# A minibinder against a Mor transcription activator family protein

The surface covered by this binder was a mostly helical face of a Mor transcription activator family protein from Ectothiorhodospiraceae. It mixed exposed hydrophobic side chains with charged ones, many of them arginines.

The target sequence was: MMAQRSSSMACALADHIGHTATVRLLRAYGGRRLYIPVTIAPDHPIAAAIGYRACEPLAQRWGGKRLDIPADQTAILNMRNRLIVDQYLGGEPVRSLARRYGLSPRMIRKVLDAVGARGGGA

The starting design, 94 residues long, was: MSASERTLLAWIERMDAALDGAEKPSAAELREVFEAARREISSEESMAIFLILLHSAIEKRIRTASDEERPALEALKDSVLQALFHPDEEARRQ

Binder helix 1 lay along target H19, T20, V23 and R27. Helix 3 crossed target A75, I76 and M79, while helix 4 and the following loop reached target R100 and Y101. All structures and binding changes here were computed by a model, and none was measured. Each mutant carried one or more binder replacements and was compared with the running best.

## Binder helices 3 and 4

The first mutant, Q82L, was predicted to bind better. Neither glutamine nor leucine made steady contact with the target from this position in helix 4, so the contacts did not explain the gain. Leucine favors helices and may have steadied the binder itself. Q82L was carried forward as the running best.

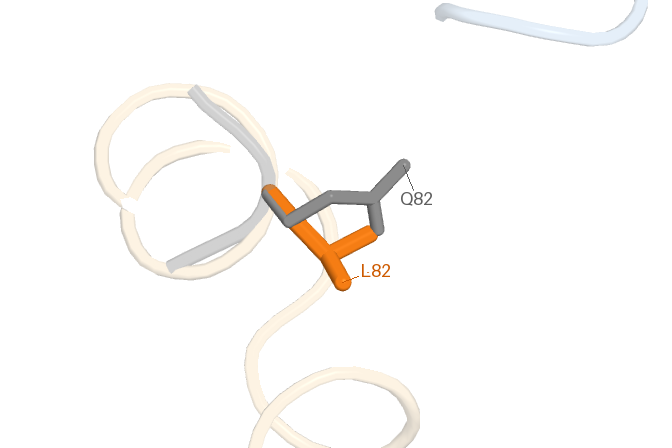
Q82L, with no target residue near enough to draw; close-ups show the old side chain in gray, the new one in orange and target residues in blue. Throughout, dashed lines are the polar contacts of just the one model drawn; the text counts only contacts that most of the models share.

H55L/S56F/F85W was predicted to bind far worse. Binder H55 had rested against target M79 and L83, S56 had grazed target C11, and F85 had met target R80 and Y101. The mutant could not be placed reliably. Two larger aromatics may have crowded the interface, but no single replacement could be blamed.

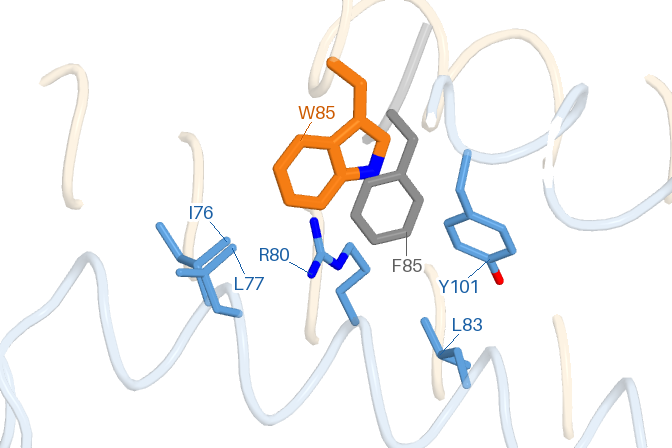
F85W beside target I76, L77, R80, L83 and Y101.

With K77R, the binder was predicted to bind much more weakly. The lysine, in helix 4, had no lasting target contact, and arginine preserved its charge. Yet the model found no dependable arrangement, a result the contacts left unexplained.

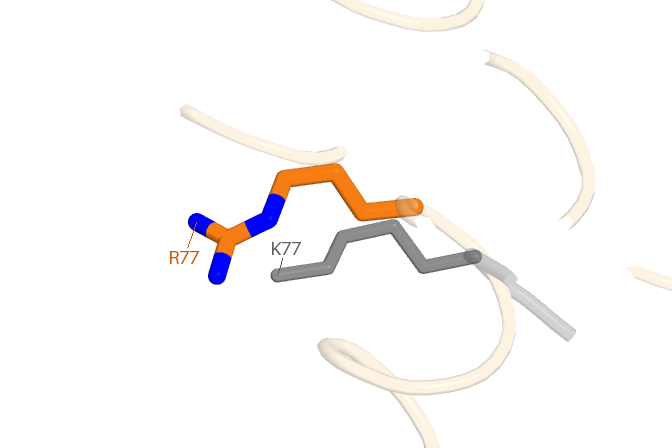
K77R, with no target residue close enough to be drawn.

M15H/I52W/H55Y was also predicted to bind far worse. Binder M15 had leaned on target H19, I52 on target A75, I76 and M79, and H55 on target M79 and L83. Placement became uncertain, perhaps because two bigger rings on neighboring turns of helix 3 competed for room around target M79.

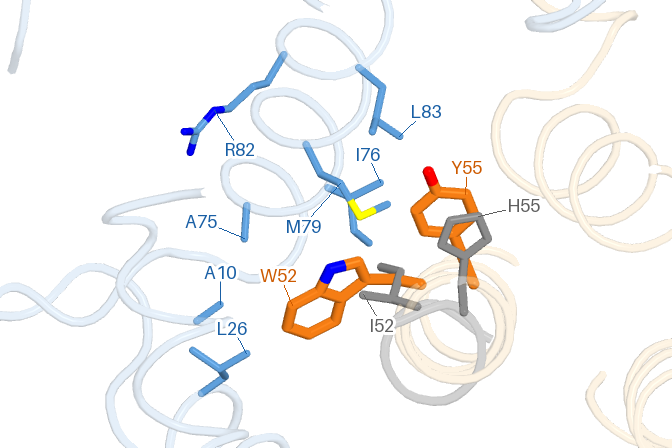
I52W and H55Y among target residues including A75, I76, M79 and L83.

## Along helix 1 and across to the polar contacts

The mutant I12A was predicted to bind much more weakly. In helix 1, the isoleucine had spanned target H19, T20 and V23. Alanine kept the first two but fell short of V23, and binder H55 lost target L83. New hydrogen bonds, from binder E13 to target T20 and binder D16 to the target H19 backbone, apparently could not make up for the lost hydrophobic cover.

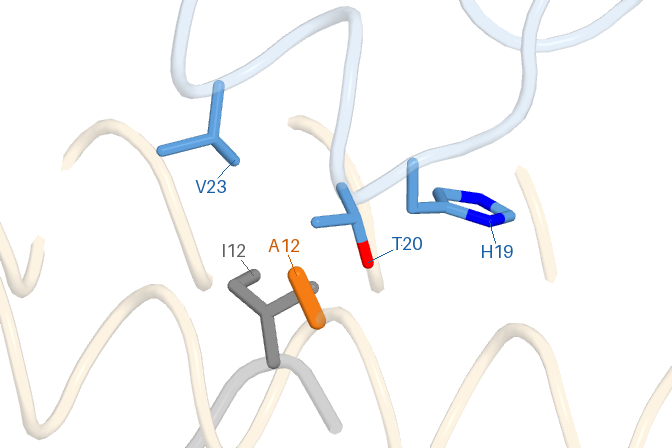
I12A against target H19, T20 and V23.

K60E was predicted to bind far worse. The lysine, in helix 3, had formed a salt bridge with target D15, and the mutant had no trustworthy docking. Reversing the charge plausibly turned that attraction into repulsion.

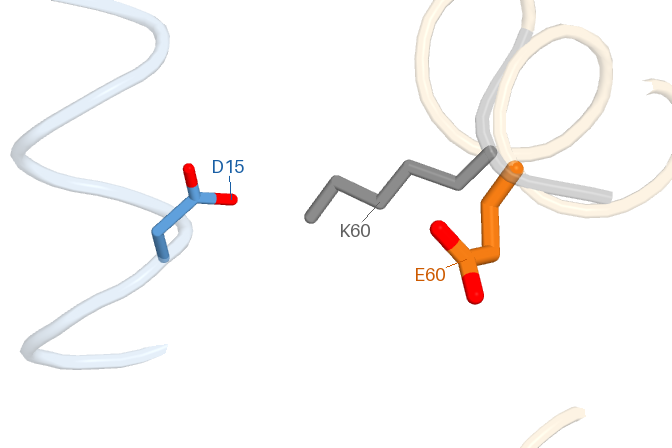
K60E near target D15, with the mutant laid onto the earlier design's pose.

For I52F, the prediction was much weaker binding. The isoleucine had sat against target A75, I76 and M79; with phenylalanine, the binder's position was unresolved. Both are hydrophobic, so the likelier problem was shape, with a broad, rigid ring fitting this patch poorly.

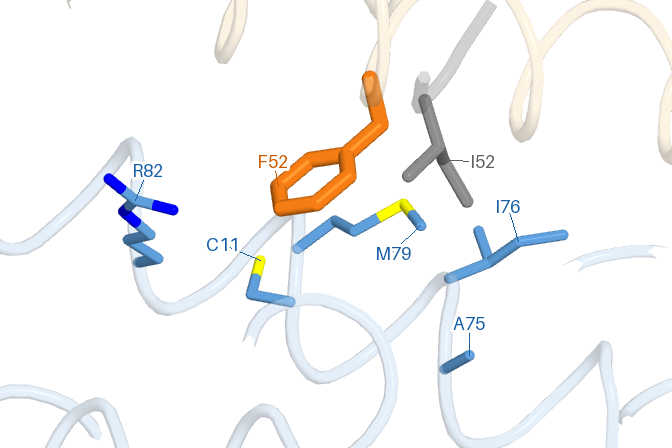
I52F near target C11, A75, I76, M79 and R82.

L9F, too, was predicted to bind far worse. The leucine, in helix 1, had touched target V23 and R24, and the mutant yielded no reliable complex. A ring may have been too bulky where these helices met.

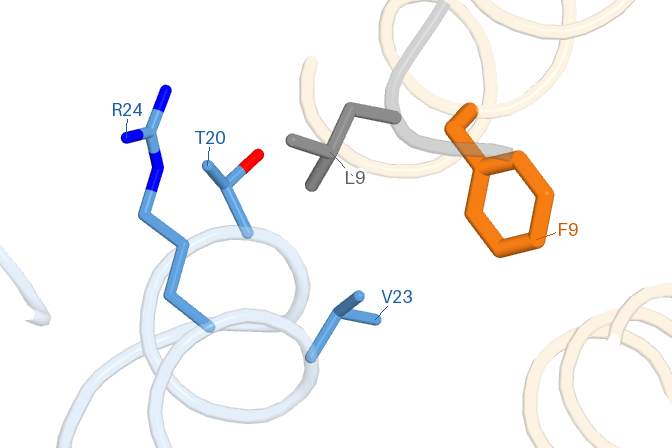
L9F overlaid on the earlier pose, beside target T20, V23 and R24.

E59Q was predicted to bind much more weakly, with no settled placement. This helix 3 glutamate had paired with target R82 in the starting design, but in the running best it only brushed target L83. Losing a negative charge near the arginine may have mattered, though that faint contact explained little.

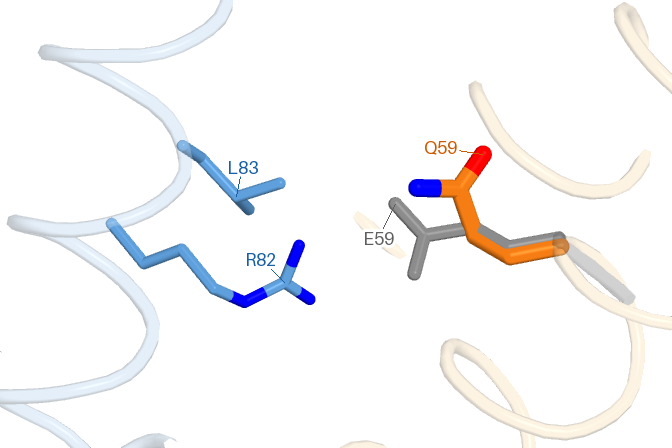
E59Q overlaid on the earlier pose, near target R82 and L83.

Near the start of helix 1, E5N was predicted to bind far worse. The glutamate had lain against target R27, and the asparagine mutant could not be positioned with confidence. One reading was that a neutral amide gave up a useful attraction to the arginine.

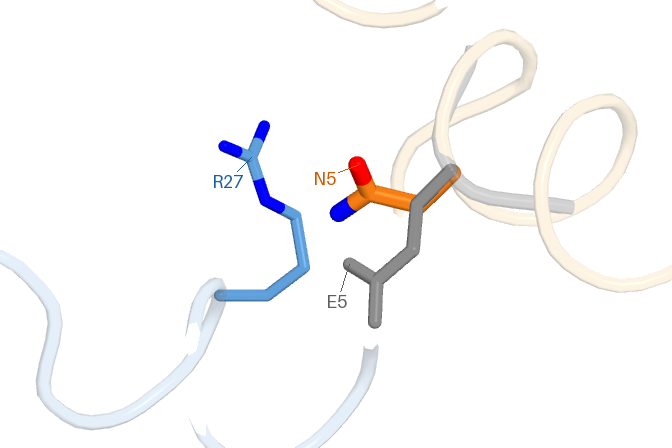
E5N overlaid on the earlier pose, next to target R27.

H86F was predicted to bind much more weakly. From the loop after helix 4, the histidine had touched target R100 and hydrogen-bonded to its backbone. Phenylalanine keeps a ring but lacks the polar nitrogens, which may explain why no convincing complex emerged.

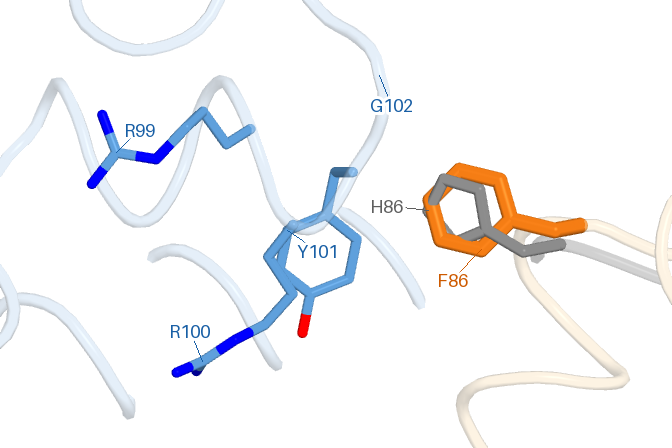
H86F overlaid on the earlier pose, with target R99, R100, Y101 and G102.

## Around target I76 and H19

A48E/I52M/S56N, all in helix 3, was predicted to bind far worse. Binder position 48 still touched target I76, position 52 retained target A75, I76 and M79, and N56 met target C11 more fully than serine had. However, the binder shifted, its L84 gaining target I76 and its H55 losing target L83. A glutamate against hydrophobic I76 was one possible cost, although this mutant could not separate the three replacements.

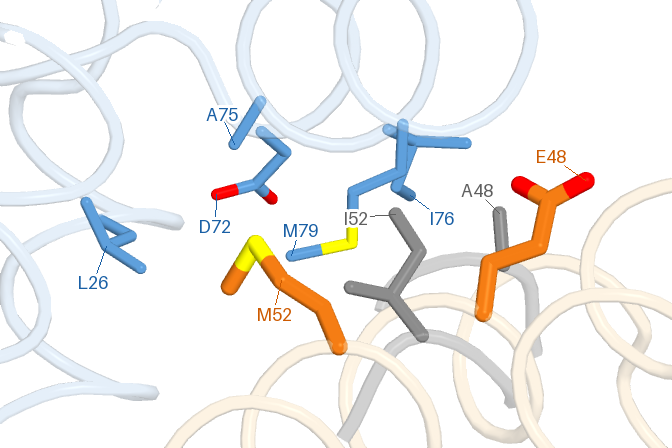
I52M and A48E with target L26, D72, A75, I76 and M79.

M15H/A48Y/I52F was predicted to bind much more weakly. Rings replaced binder M15 beside target H19, A48 beside target I76, and I52 over the patch around target M79. No reliable placement followed. I52F had already done this alone, so little could be learned about its companions.

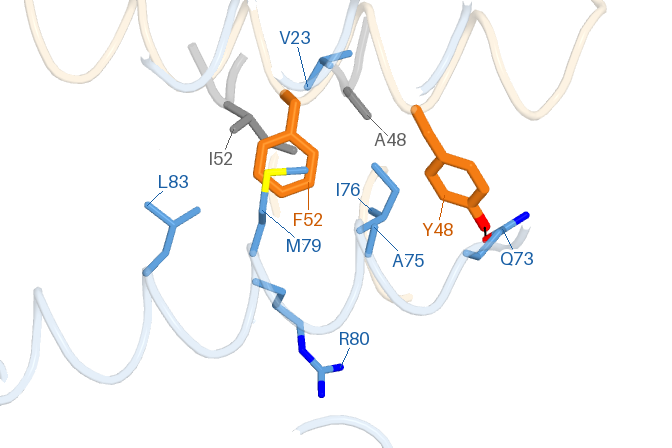
I52F and A48Y near target residues including A75, I76, M79 and L83.

The single replacement M15L was predicted to bind far worse. Methionine had rested on target H19, and with leucine the docking was uncertain. The shorter, branched side chain may have followed the histidine ring less well than a flexible one.

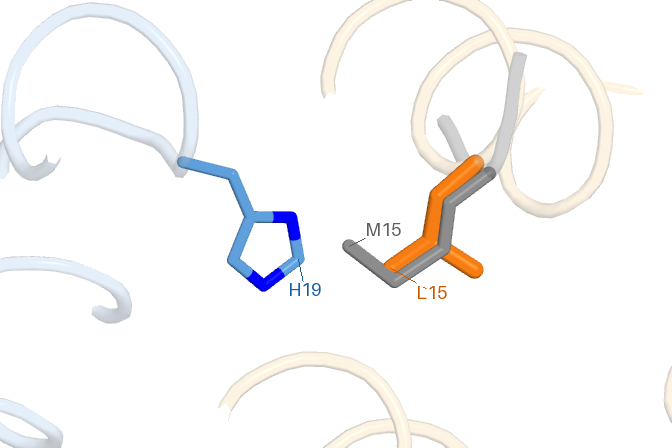
M15L overlaid on the earlier pose, beside target H19.

For I52V/H55Y/L84Y, the model again predicted much weaker binding. Binder I52, H55 and L84 had all touched target M79, and the mutant found no dependable position. Shrinking one side chain while enlarging two may have spoiled their shared fit around that methionine.

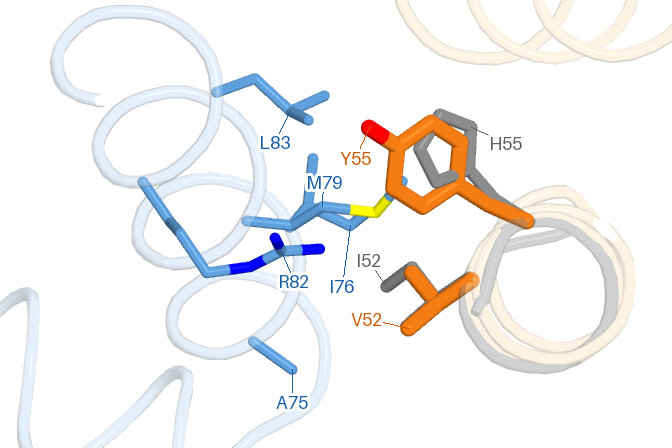
I52V and H55Y overlaid on the earlier pose, with target A75, I76, M79, R82 and L83.

D16Y/I49S/L53Y was predicted to bind far worse. Binder D16 had hydrogen-bonded to target H19, L53 had lain against the same histidine, and I49 had touched target L26 and D72. The complex was left undefined. Crowding around H19 and lost hydrophobic bulk at binder position 49 were both plausible causes.

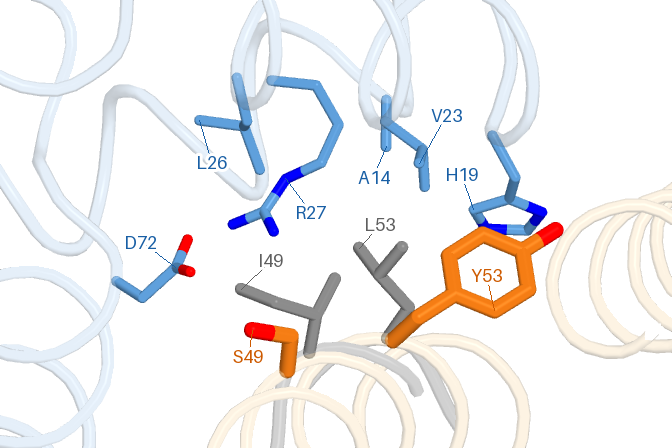
L53Y and I49S overlaid on the earlier pose, near target residues including H19, V23, L26 and D72.

## From target M79 to Y101

I52M on its own was predicted to bind more tightly. Methionine kept the isoleucine's contacts with target A75, I76 and M79 and also reached target A10. Elsewhere, binder H86 gained a hydrogen bond to the target R99 backbone. A long, flexible chain seemed to suit a space that rings had not, suggesting that the earlier A48E/I52M/S56N loss involved the other replacements. I52M joined Q82L in the running best.

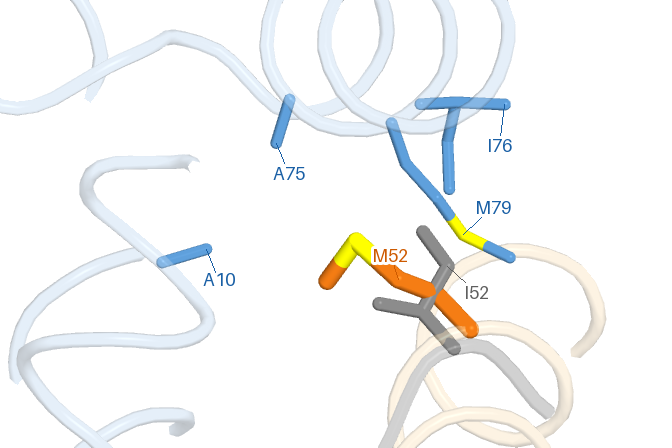
I52M with target A10, A75, I76 and M79.

E5D/K77R/L81F was predicted to bind better, and all three replacements were kept. Binder D5 stayed against target R27 and formed a salt bridge, retaining the charge that asparagine had lacked. Binder F81 added target L83 to the leucine's contacts with target R100 and Y101. Meanwhile, binder F85 lost target I76 and Y101, and H86 lost its bond to target R99.

Binder R77 made no steady contact, and why it was tolerated here but not alone remained unexplained. The salt bridge and wider aromatic contact were plausible contributors, but neither was tested separately.

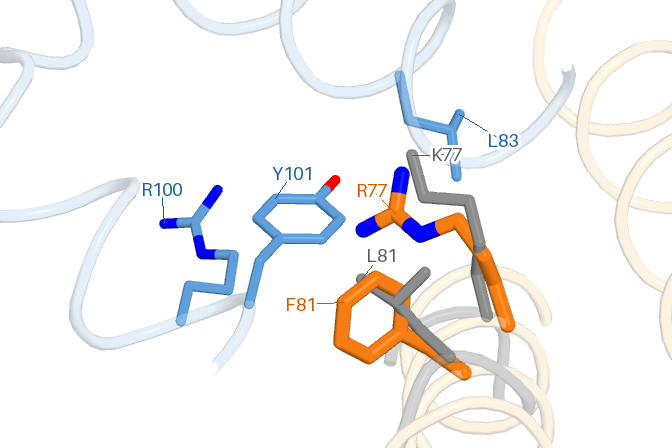
L81F and K77R, with target L83, R100 and Y101.

## What this surface asks of a binder

The best design overall carried E5D/I52M/K77R/L81F/Q82L. It was predicted to bind far more tightly than the starting design, with a confidently modelled interface.

Its sequence was: MSASDRTLLAWIERMDAALDGAEKPSAAELREVFEAARREISSEESMAIFLMLLHSAIEKRIRTASDEERPALEALRDSVFLALFHPDEEARRQ

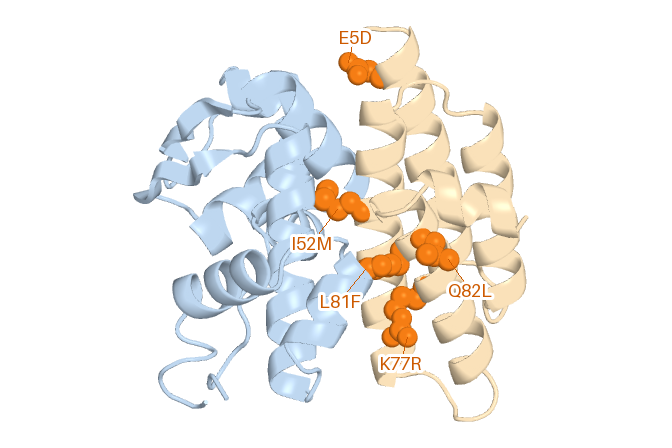
The whole final complex, with the target in pale blue, the binder in pale orange and side chains that differ from the start as orange spheres.

The predictions favored aliphatic side chains fitted to two target patches. Binder L9, I12 and M15 covered the stretch from target H19 to R24. Flexible M52 reached across target A10, A75, I76 and M79, flanked by binder A48, H55 and L84. A ring was accommodated at binder position 81, facing target L83, R100 and Y101, though it was tried only in combination.

Around those patches, the predictions favored complementary polar groups: acids at binder positions 5 and 59 for target R27 and R82, lysine at 60 for target D15, and histidine at 86 for the target R100 backbone. They argued against removing or reversing those charges, putting rings at binder positions 9 or 52, shortening I12 or M15, and making position 86 nonpolar.